The target is a bacterial methylated-DNA--protein-cysteine methyltransferase.

Target sequence: MGIAEDDGQIAHVFFEKDSPSVGDEDGEAPVLQEAFQQLNAYFQGRLKTFSLPLCLKGTVFQHKVWQATLQCPYGRTTTYKDLAVYINNPKASRAVGLALNKNPLPIFIPCHRVLGRYGDLTGYRGGLALKETLLQWERGKYS

Starting nanobody, numbered sequentially along the chain: DVQLVESGGGLVQPGGSLRLSCAASESSLSLYAIAWYRQGPGEQRELVAVIFIFGFTHYADSVKGRFTISRDNAKNMVYLLMSNLRPEDTAVYYCNRFDRGPWGQGTQVTVSS

Predicted starting complex, target first:
Amino acid sequence: MGIAEDDGQIAHVFFEKDSPSVGDEDGEAPVLQEAFQQLNAYFQGRLKTFSLPLCLKGTVFQHKVWQATLQCPYGRTTTYKDLAVYINNPKASRAVGLALNKNPLPIFIPCHRVLGRYGDLTGYRGGLALKETLLQWERGKYS
Amino acid sequence: DVQLVESGGGLVQPGGSLRLSCAASESSLSLYAIAWYRQGPGEQRELVAVIFIFGFTHYADSVKGRFTISRDNAKNMVYLLMSNLRPEDTAVYYCNRFDRGPWGQGTQVTVSS
Repeated sequence: MGIAEDDGQIAHVFFEKDSPSVGDEDGEAPVLQEAFQQLNAYFQGRLKTFSLPLCLKGTVFQHKVWQATLQCPYGRTTTYKDLAVYINNPKASRAVGLALNKNPLPIFIPCHRVLGRYGDLTGYRGGLALKETLLQWERGKYS
Repeated sequence: DVQLVESGGGLVQPGGSLRLSCAASESSLSLYAIAWYRQGPGEQRELVAVIFIFGFTHYADSVKGRFTISRDNAKNMVYLLMSNLRPEDTAVYYCNRFDRGPWGQGTQVTVSS
């Protein structure tokens, strides 16, 4: 897992490598060090809300979807339909799904918390196994 | 479904060490977060450690600093290295995907005083 910054803001998350490149990142970008520290705290169960400056580049519609997704709290879920209603575009559930597939900052923008209307996972940029893991971690259900 | 088999348990004296193994027969463990759980006599099953697909780990407070979870993707194995064992660590130990799934038979660890 890799993280890129742009002008002191988190700009992209990569799933092509495991964390070694993030853990080996030089201190030239303090925002990357903070992002790694918050990810470590999240996976240790000590952090439920990320507080990082995010650089979001996309269409007006994509921004609305990503900003609405940020409002879904840790351990809670929502649906593509409910997000479409929240952004005042109630017929746009499929377009909401497409915007979430373009999410540049998975985990930080919690698109893993967005489900189909029957609780189905449907899709995720990091794969469905990762989506399922994040949901179970946030629910705190161990047995 | 991923079927997992635990091994490596046994009888050990306090302060001793054991390494537990978690093997999958048909699925790559590298795709999943894998956890060790334990259940002592008359107790509920509790989370002991997790290894995530990104290499992040989590430990229960009771084992932090004494246990180490690790992954060997080439061998398709997850391990729990238990050091400085205490009588309170006596339990049946299970490995599973961090969510839930079929429980294996587990492996008994007994730390006798």

All structures and binding outcomes here are computed, with no laboratory measurement behind them.

Would G55D with F98S be considered an affinity-maturing change?

Prediction: No, it erodes affinity. In the starting design, our reference, CDR3 residue F98 rests against target Q136, W137 and Y142, while G55 in CDR2 has no lasting contact. The variant cannot be placed reliably. Serine probably leaves that largely aromatic patch uncovered, though the aspartate may also matter.

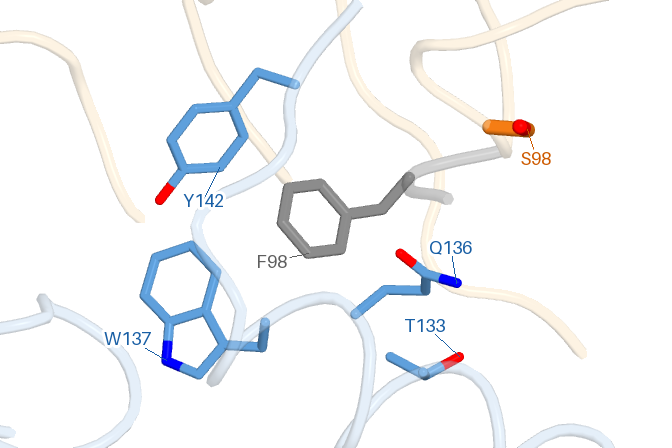
F98S near target Q136, W137 and Y142, overlaid on the earlier pose, with the old side chain gray, the new orange and target residues blue. Throughout, dashed lines are the polar contacts of just the one model drawn; a bond that most other predictions lack is treated as absent in the text.

What consequence do F54L, F56L, T57A and R97K have for binding?

Prediction: Binding becomes weaker. In the reference, F54 covers target M1, F15 and L130, and F56 covers L39, N40 and F43. T57 only grazes the target, and R97 forms a salt bridge with its E132. The variant's position is uncertain, but two leucines may fill less space than the rings did.

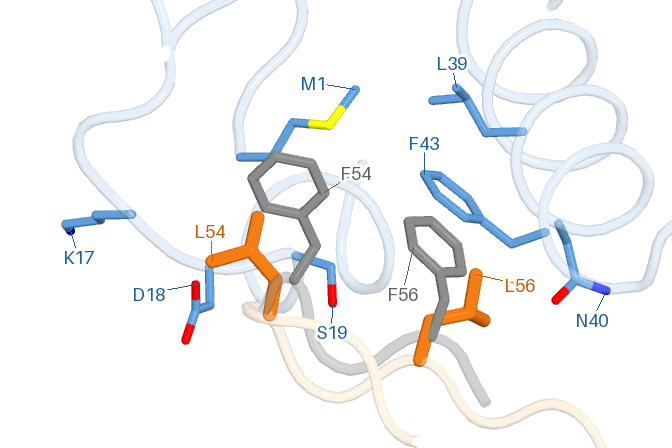
F54L and F56L near target M1, L39, N40 and F43, overlaid on the earlier pose.

What are F52M and F54V likely to do to binding?

Prediction: Likely diminish it. The binder's F52 lies against target F43, T133 and W137, where a flexible methionine may substitute poorly for a flat ring. No dependable pose emerges, and the valine's share is unknown.

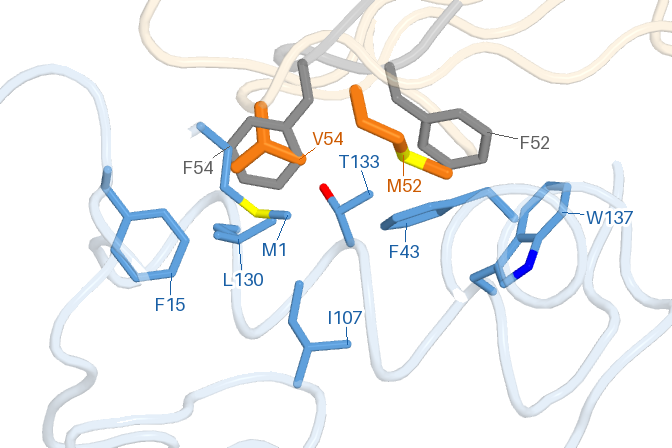
F52M and F54V near target F15, F43, L130 and W137.

Would F54V with D99A mature affinity?

Prediction: Yes, by a large margin. V54 keeps target M1, F15 and L130 and adds F43. A99 meets target Q136 as the aspartate did, while the binder's H58 loses its hydrogen bond to the target's Q44 backbone. Removing a negative charge near target E132 may help, but neither replacement is tested alone. This variant becomes the reference.

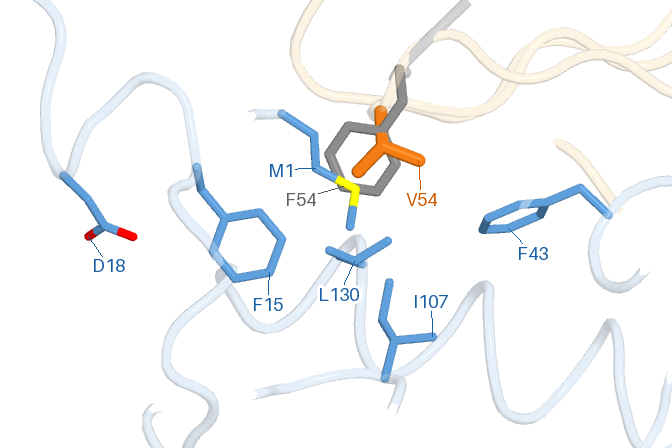
F54V among target M1, F15, F43 and L130.

How do L29I, L31D, V54F and T57L affect binding?

Prediction: Binding becomes stronger. In CDR1, I29 makes no stable contact, and D31 brushes target K17 as well as A129. The restored F54 gives up target F43, and L57 loses threonine's backbone hydrogen bond to Q44. However, H58 regains its own bond to Q44, and the binder's R100 now lies against E132. Credit cannot be divided, and all four carry into the new reference.

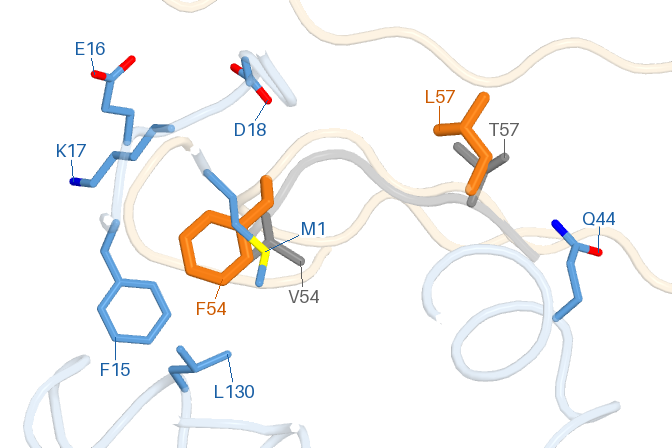
V54F and T57L with target M1, F15, Q44 and L130.

What are D31Y, R97H, F98Y and R100H likely to do to binding?

Prediction: Likely diminish it greatly. Both reference arginines form salt bridges with target E132, which shorter, mostly neutral histidines would struggle to maintain. With no trustworthy pose, the two tyrosines cannot be ruled out as causes.

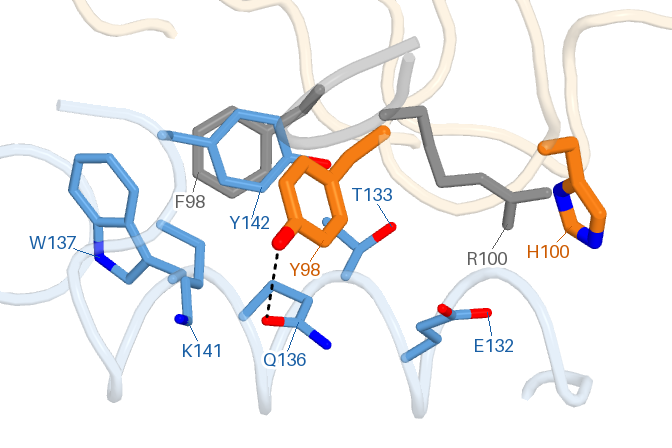
F98Y and R100H near target E132, Q136, W137 and Y142.

Is F56W with F98Y an affinity-maturing change?

Prediction: No, affinity falls sharply. The reference's F56 fits against target M1, L39, N40 and F43, and its F98 against Q136, W137 and Y142. The variant has no well-defined placement. A larger ring or an added hydroxyl may be hard to accommodate, so aromatic character alone appears insufficient.

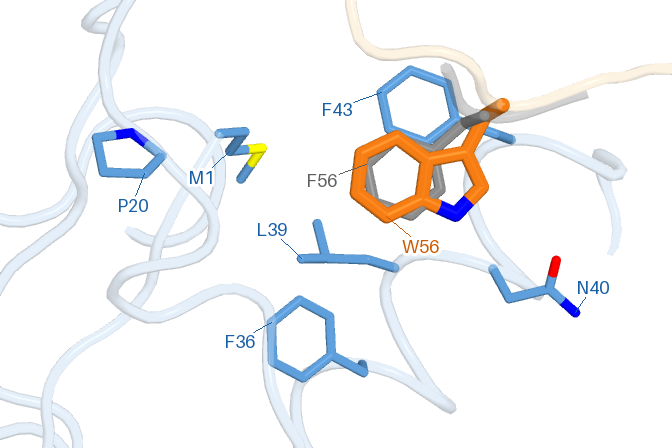
F56W near target M1, L39, N40 and F43.

What consequence do D31T and L57T have for binding?

Prediction: Binding becomes weaker. T31 still grazes target A129 but no longer K17, and T57 skims F43 and Q44 as leucine did. Losing a mild charge attraction to K17 is possible, but such faint contacts explain little.

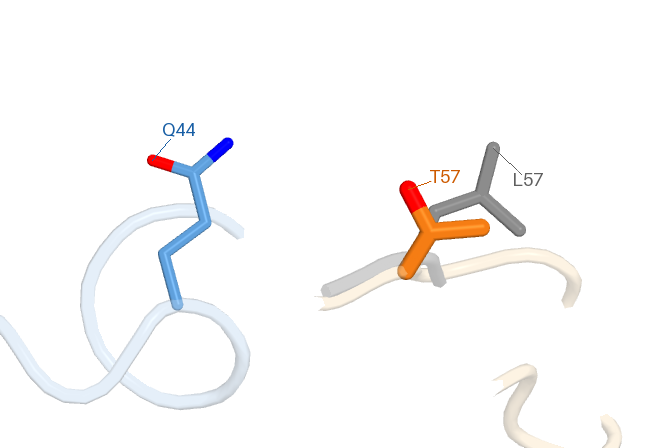
L57T beside target Q44.

What are F52M and F54H likely to do to binding?

Prediction: Likely reduce it greatly. The binder loses its ring against target F43 and W137, and a more polar side chain replaces the one covering M1, F15 and L130. Both could weaken hydrophobic packing, although the pose is too uncertain to confirm it.

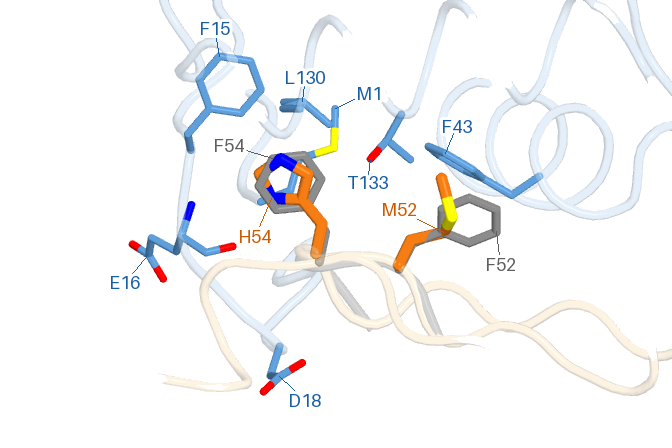
F52M and F54H near target M1, F15, F43 and L130, overlaid on the earlier pose.

Would F54L with G55D count as affinity maturation?

Prediction: No, it erodes affinity. L54 keeps target M1, F15 and L130, and D55 makes no lasting contact. The binder's Y37 gains a hydrogen bond to the target's Y142 backbone and I53 reaches A129, while R100 lies less closely against E132. The contacts give no clear cause, though replacing glycine may strain the loop.

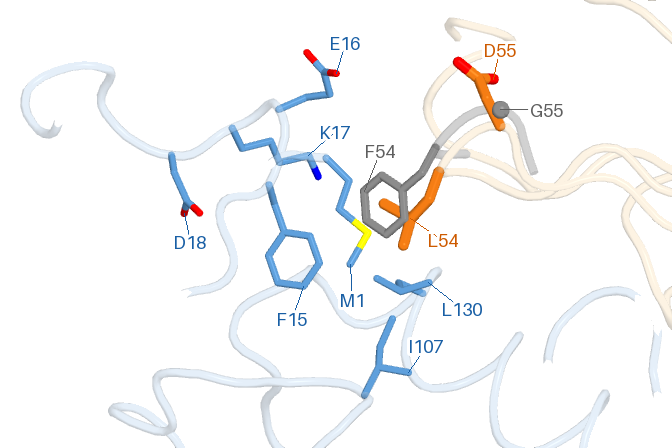
F54L and G55D near target M1, F15 and L130.

How does binding respond to I53F and L57P?

Prediction: It becomes much weaker. F53 adds target T133 to isoleucine's L130 contact, P57 grazes N40 as well as F43 and Q44, and the binder's F54 gains F43 and I107. These extra contacts do not explain the loss. The bulky ring or rigid proline may distort CDR2.

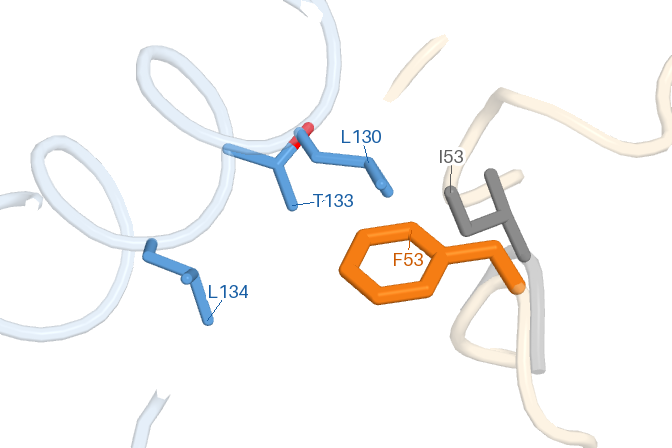
I53F beside target L130, T133 and L134.

What are H58T and F98L likely to do to binding?

Prediction: Likely diminish it greatly. T58 touches target Q44 and W137 but lacks histidine's hydrogen bond to the Q44 backbone. L98 keeps W137 and Y142 but loses Q136. A new hydrogen bond from the binder's Y37 to the Y142 backbone apparently cannot compensate.

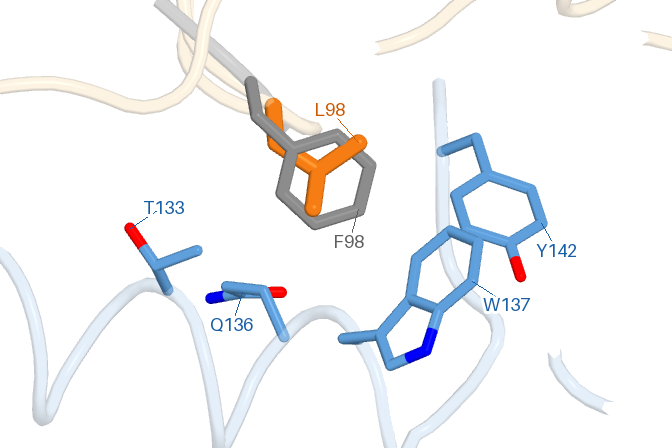
F98L near target Q136, W137 and Y142.

Would I53S, F54Q, L57I and R100Y mature affinity?

Prediction: No, they erode it severely. Polar side chains replace both hydrophobic residues touching target L130, and tyrosine cannot supply R100's salt bridge to E132. Either could matter more than the conservative change at 57, but the variant finds no convincing pose.

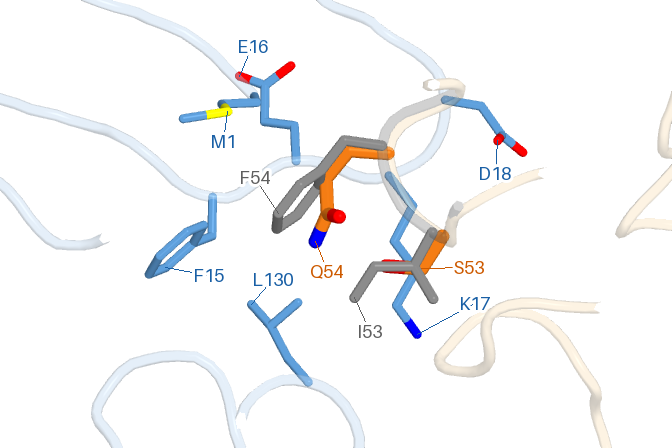
I53S and F54Q near target M1, F15 and L130, overlaid on the earlier pose.

What consequence do S28T and I53P have for binding?

Prediction: Binding becomes stronger. Position 28 makes no stable contact before or after, and P53 only brushes target L130, which isoleucine pressed against. The contacts do not account for the gain, though proline might hold CDR2 in a useful shape. Both replacements enter the new reference.

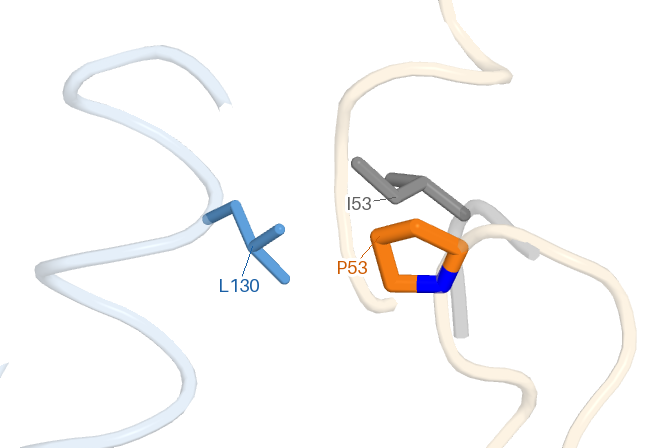
I53P beside target L130.

What are F54L and R100K likely to do to binding?

Prediction: Likely diminish it. L54 retains target M1, F15 and L130, and K100 retains the salt bridge to E132. With the same partners, the loss may reflect finer differences in fit between leucine and phenylalanine, or lysine and arginine.

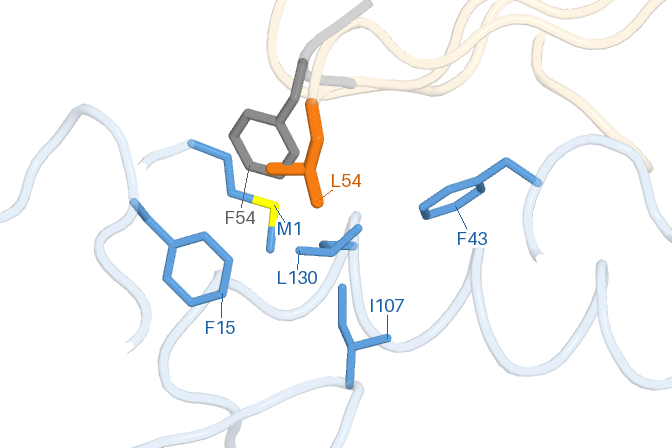
F54L among target M1, F15 and L130.

Is P53D with R100V an affinity-maturing change?

Prediction: No, affinity drops steeply. D53 sits more closely against target L130 than proline did, putting a charge on a hydrophobic surface. V100 scarcely reaches E132 and cannot form the salt bridge. Both plausibly contribute.

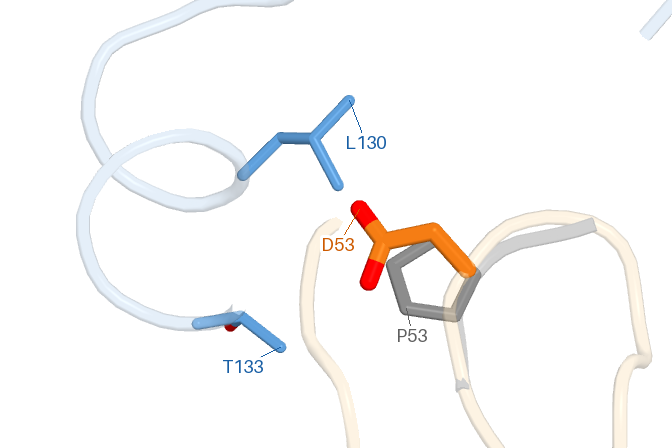
P53D beside target L130 and T133.

How do D31Y and Y32K affect binding?

Prediction: Binding becomes much weaker. Y31 trades a faint contact with target A129 for one with E16. K32 loses the tyrosine's packing against A129, and the binder's F54 loses L130. This suggests that CDR1 helps seat the neighboring CDR2 ring.

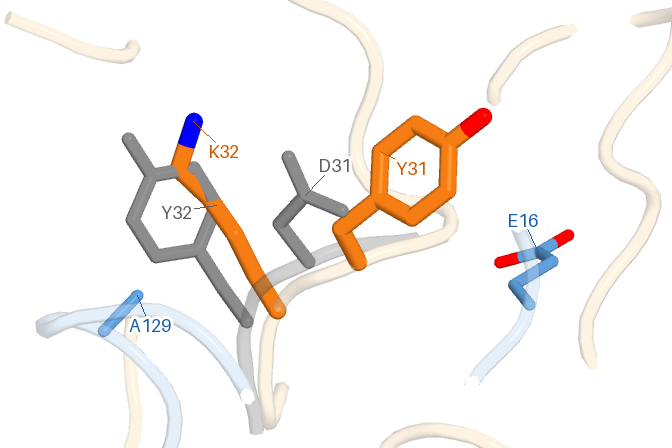
D31Y and Y32K near target E16 and A129.

What are Y32K and F54Q likely to do to binding?

Prediction: Likely diminish it greatly. The rings covering target A129, M1, F15 and L130 give way to flexible, polar side chains. The variant cannot be positioned with confidence, consistent with this surface preferring nonpolar partners.

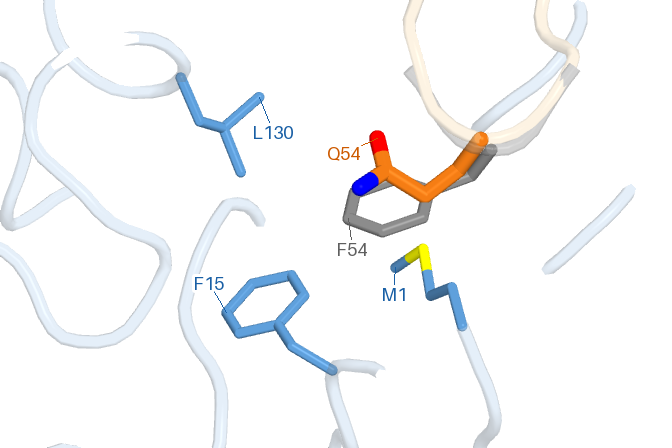
F54Q near target M1, F15 and L130, overlaid on the earlier pose.

The best design overall carries S28T, L29I, L31D, I53P, T57L and D99A. It has a confidently modelled interface and is predicted to bind far better than the start.

Final sequence: DVQLVESGGGLVQPGGSLRLSCAASESTISDYAIAWYRQGPGEQRELVAVIFPFGFLHYADSVKGRFTISRDNAKNMVYLLMSNLRPEDTAVYYCNRFARGPWGQGTQVTVSS

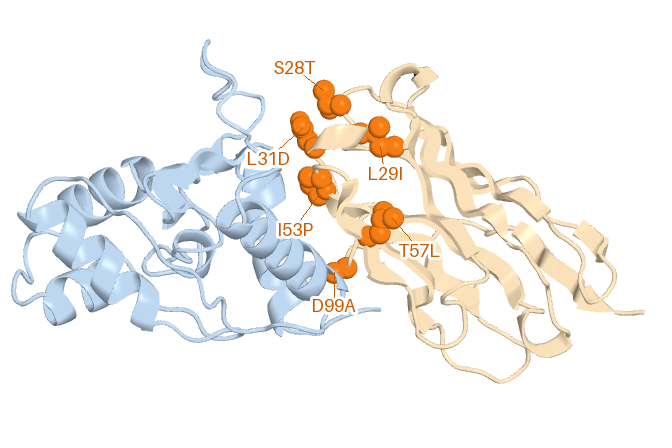
The final complex, with the target pale blue, the binder pale orange and side chains that differ from the start as orange spheres.

What does this target want from a binder?

The predictions favor an aromatic face laid across the target's helices and nearby loops. Binder F52 covers target F43, T133 and W137; F56 covers M1, L39, N40 and F43; and F98 covers Q136, W137 and Y142. Position 54 needs a hydrophobic side chain for M1, F15 and L130, with phenylalanine in the best design and valine also appearing in an improved variant. Around these, binder Y32 meets A129, A33 meets T133, and framework Y37 and L47 meet Y142.

The favored polar anchors are binder H58, bonded to the target's Q44 backbone, and R97 and R100, paired with target E132. Small, neutral A99 and rigid P53 accompany predicted gains.

The predictions argue against polar or charged residues at binder positions 53 and 54, lysine at 32, aspartate at 55, and replacing the rings at 52, 56 and 98, H58 or either arginine. Because every variant combines replacements, these preferences remain inferences, and extra contacts alone do not ensure stronger predicted binding.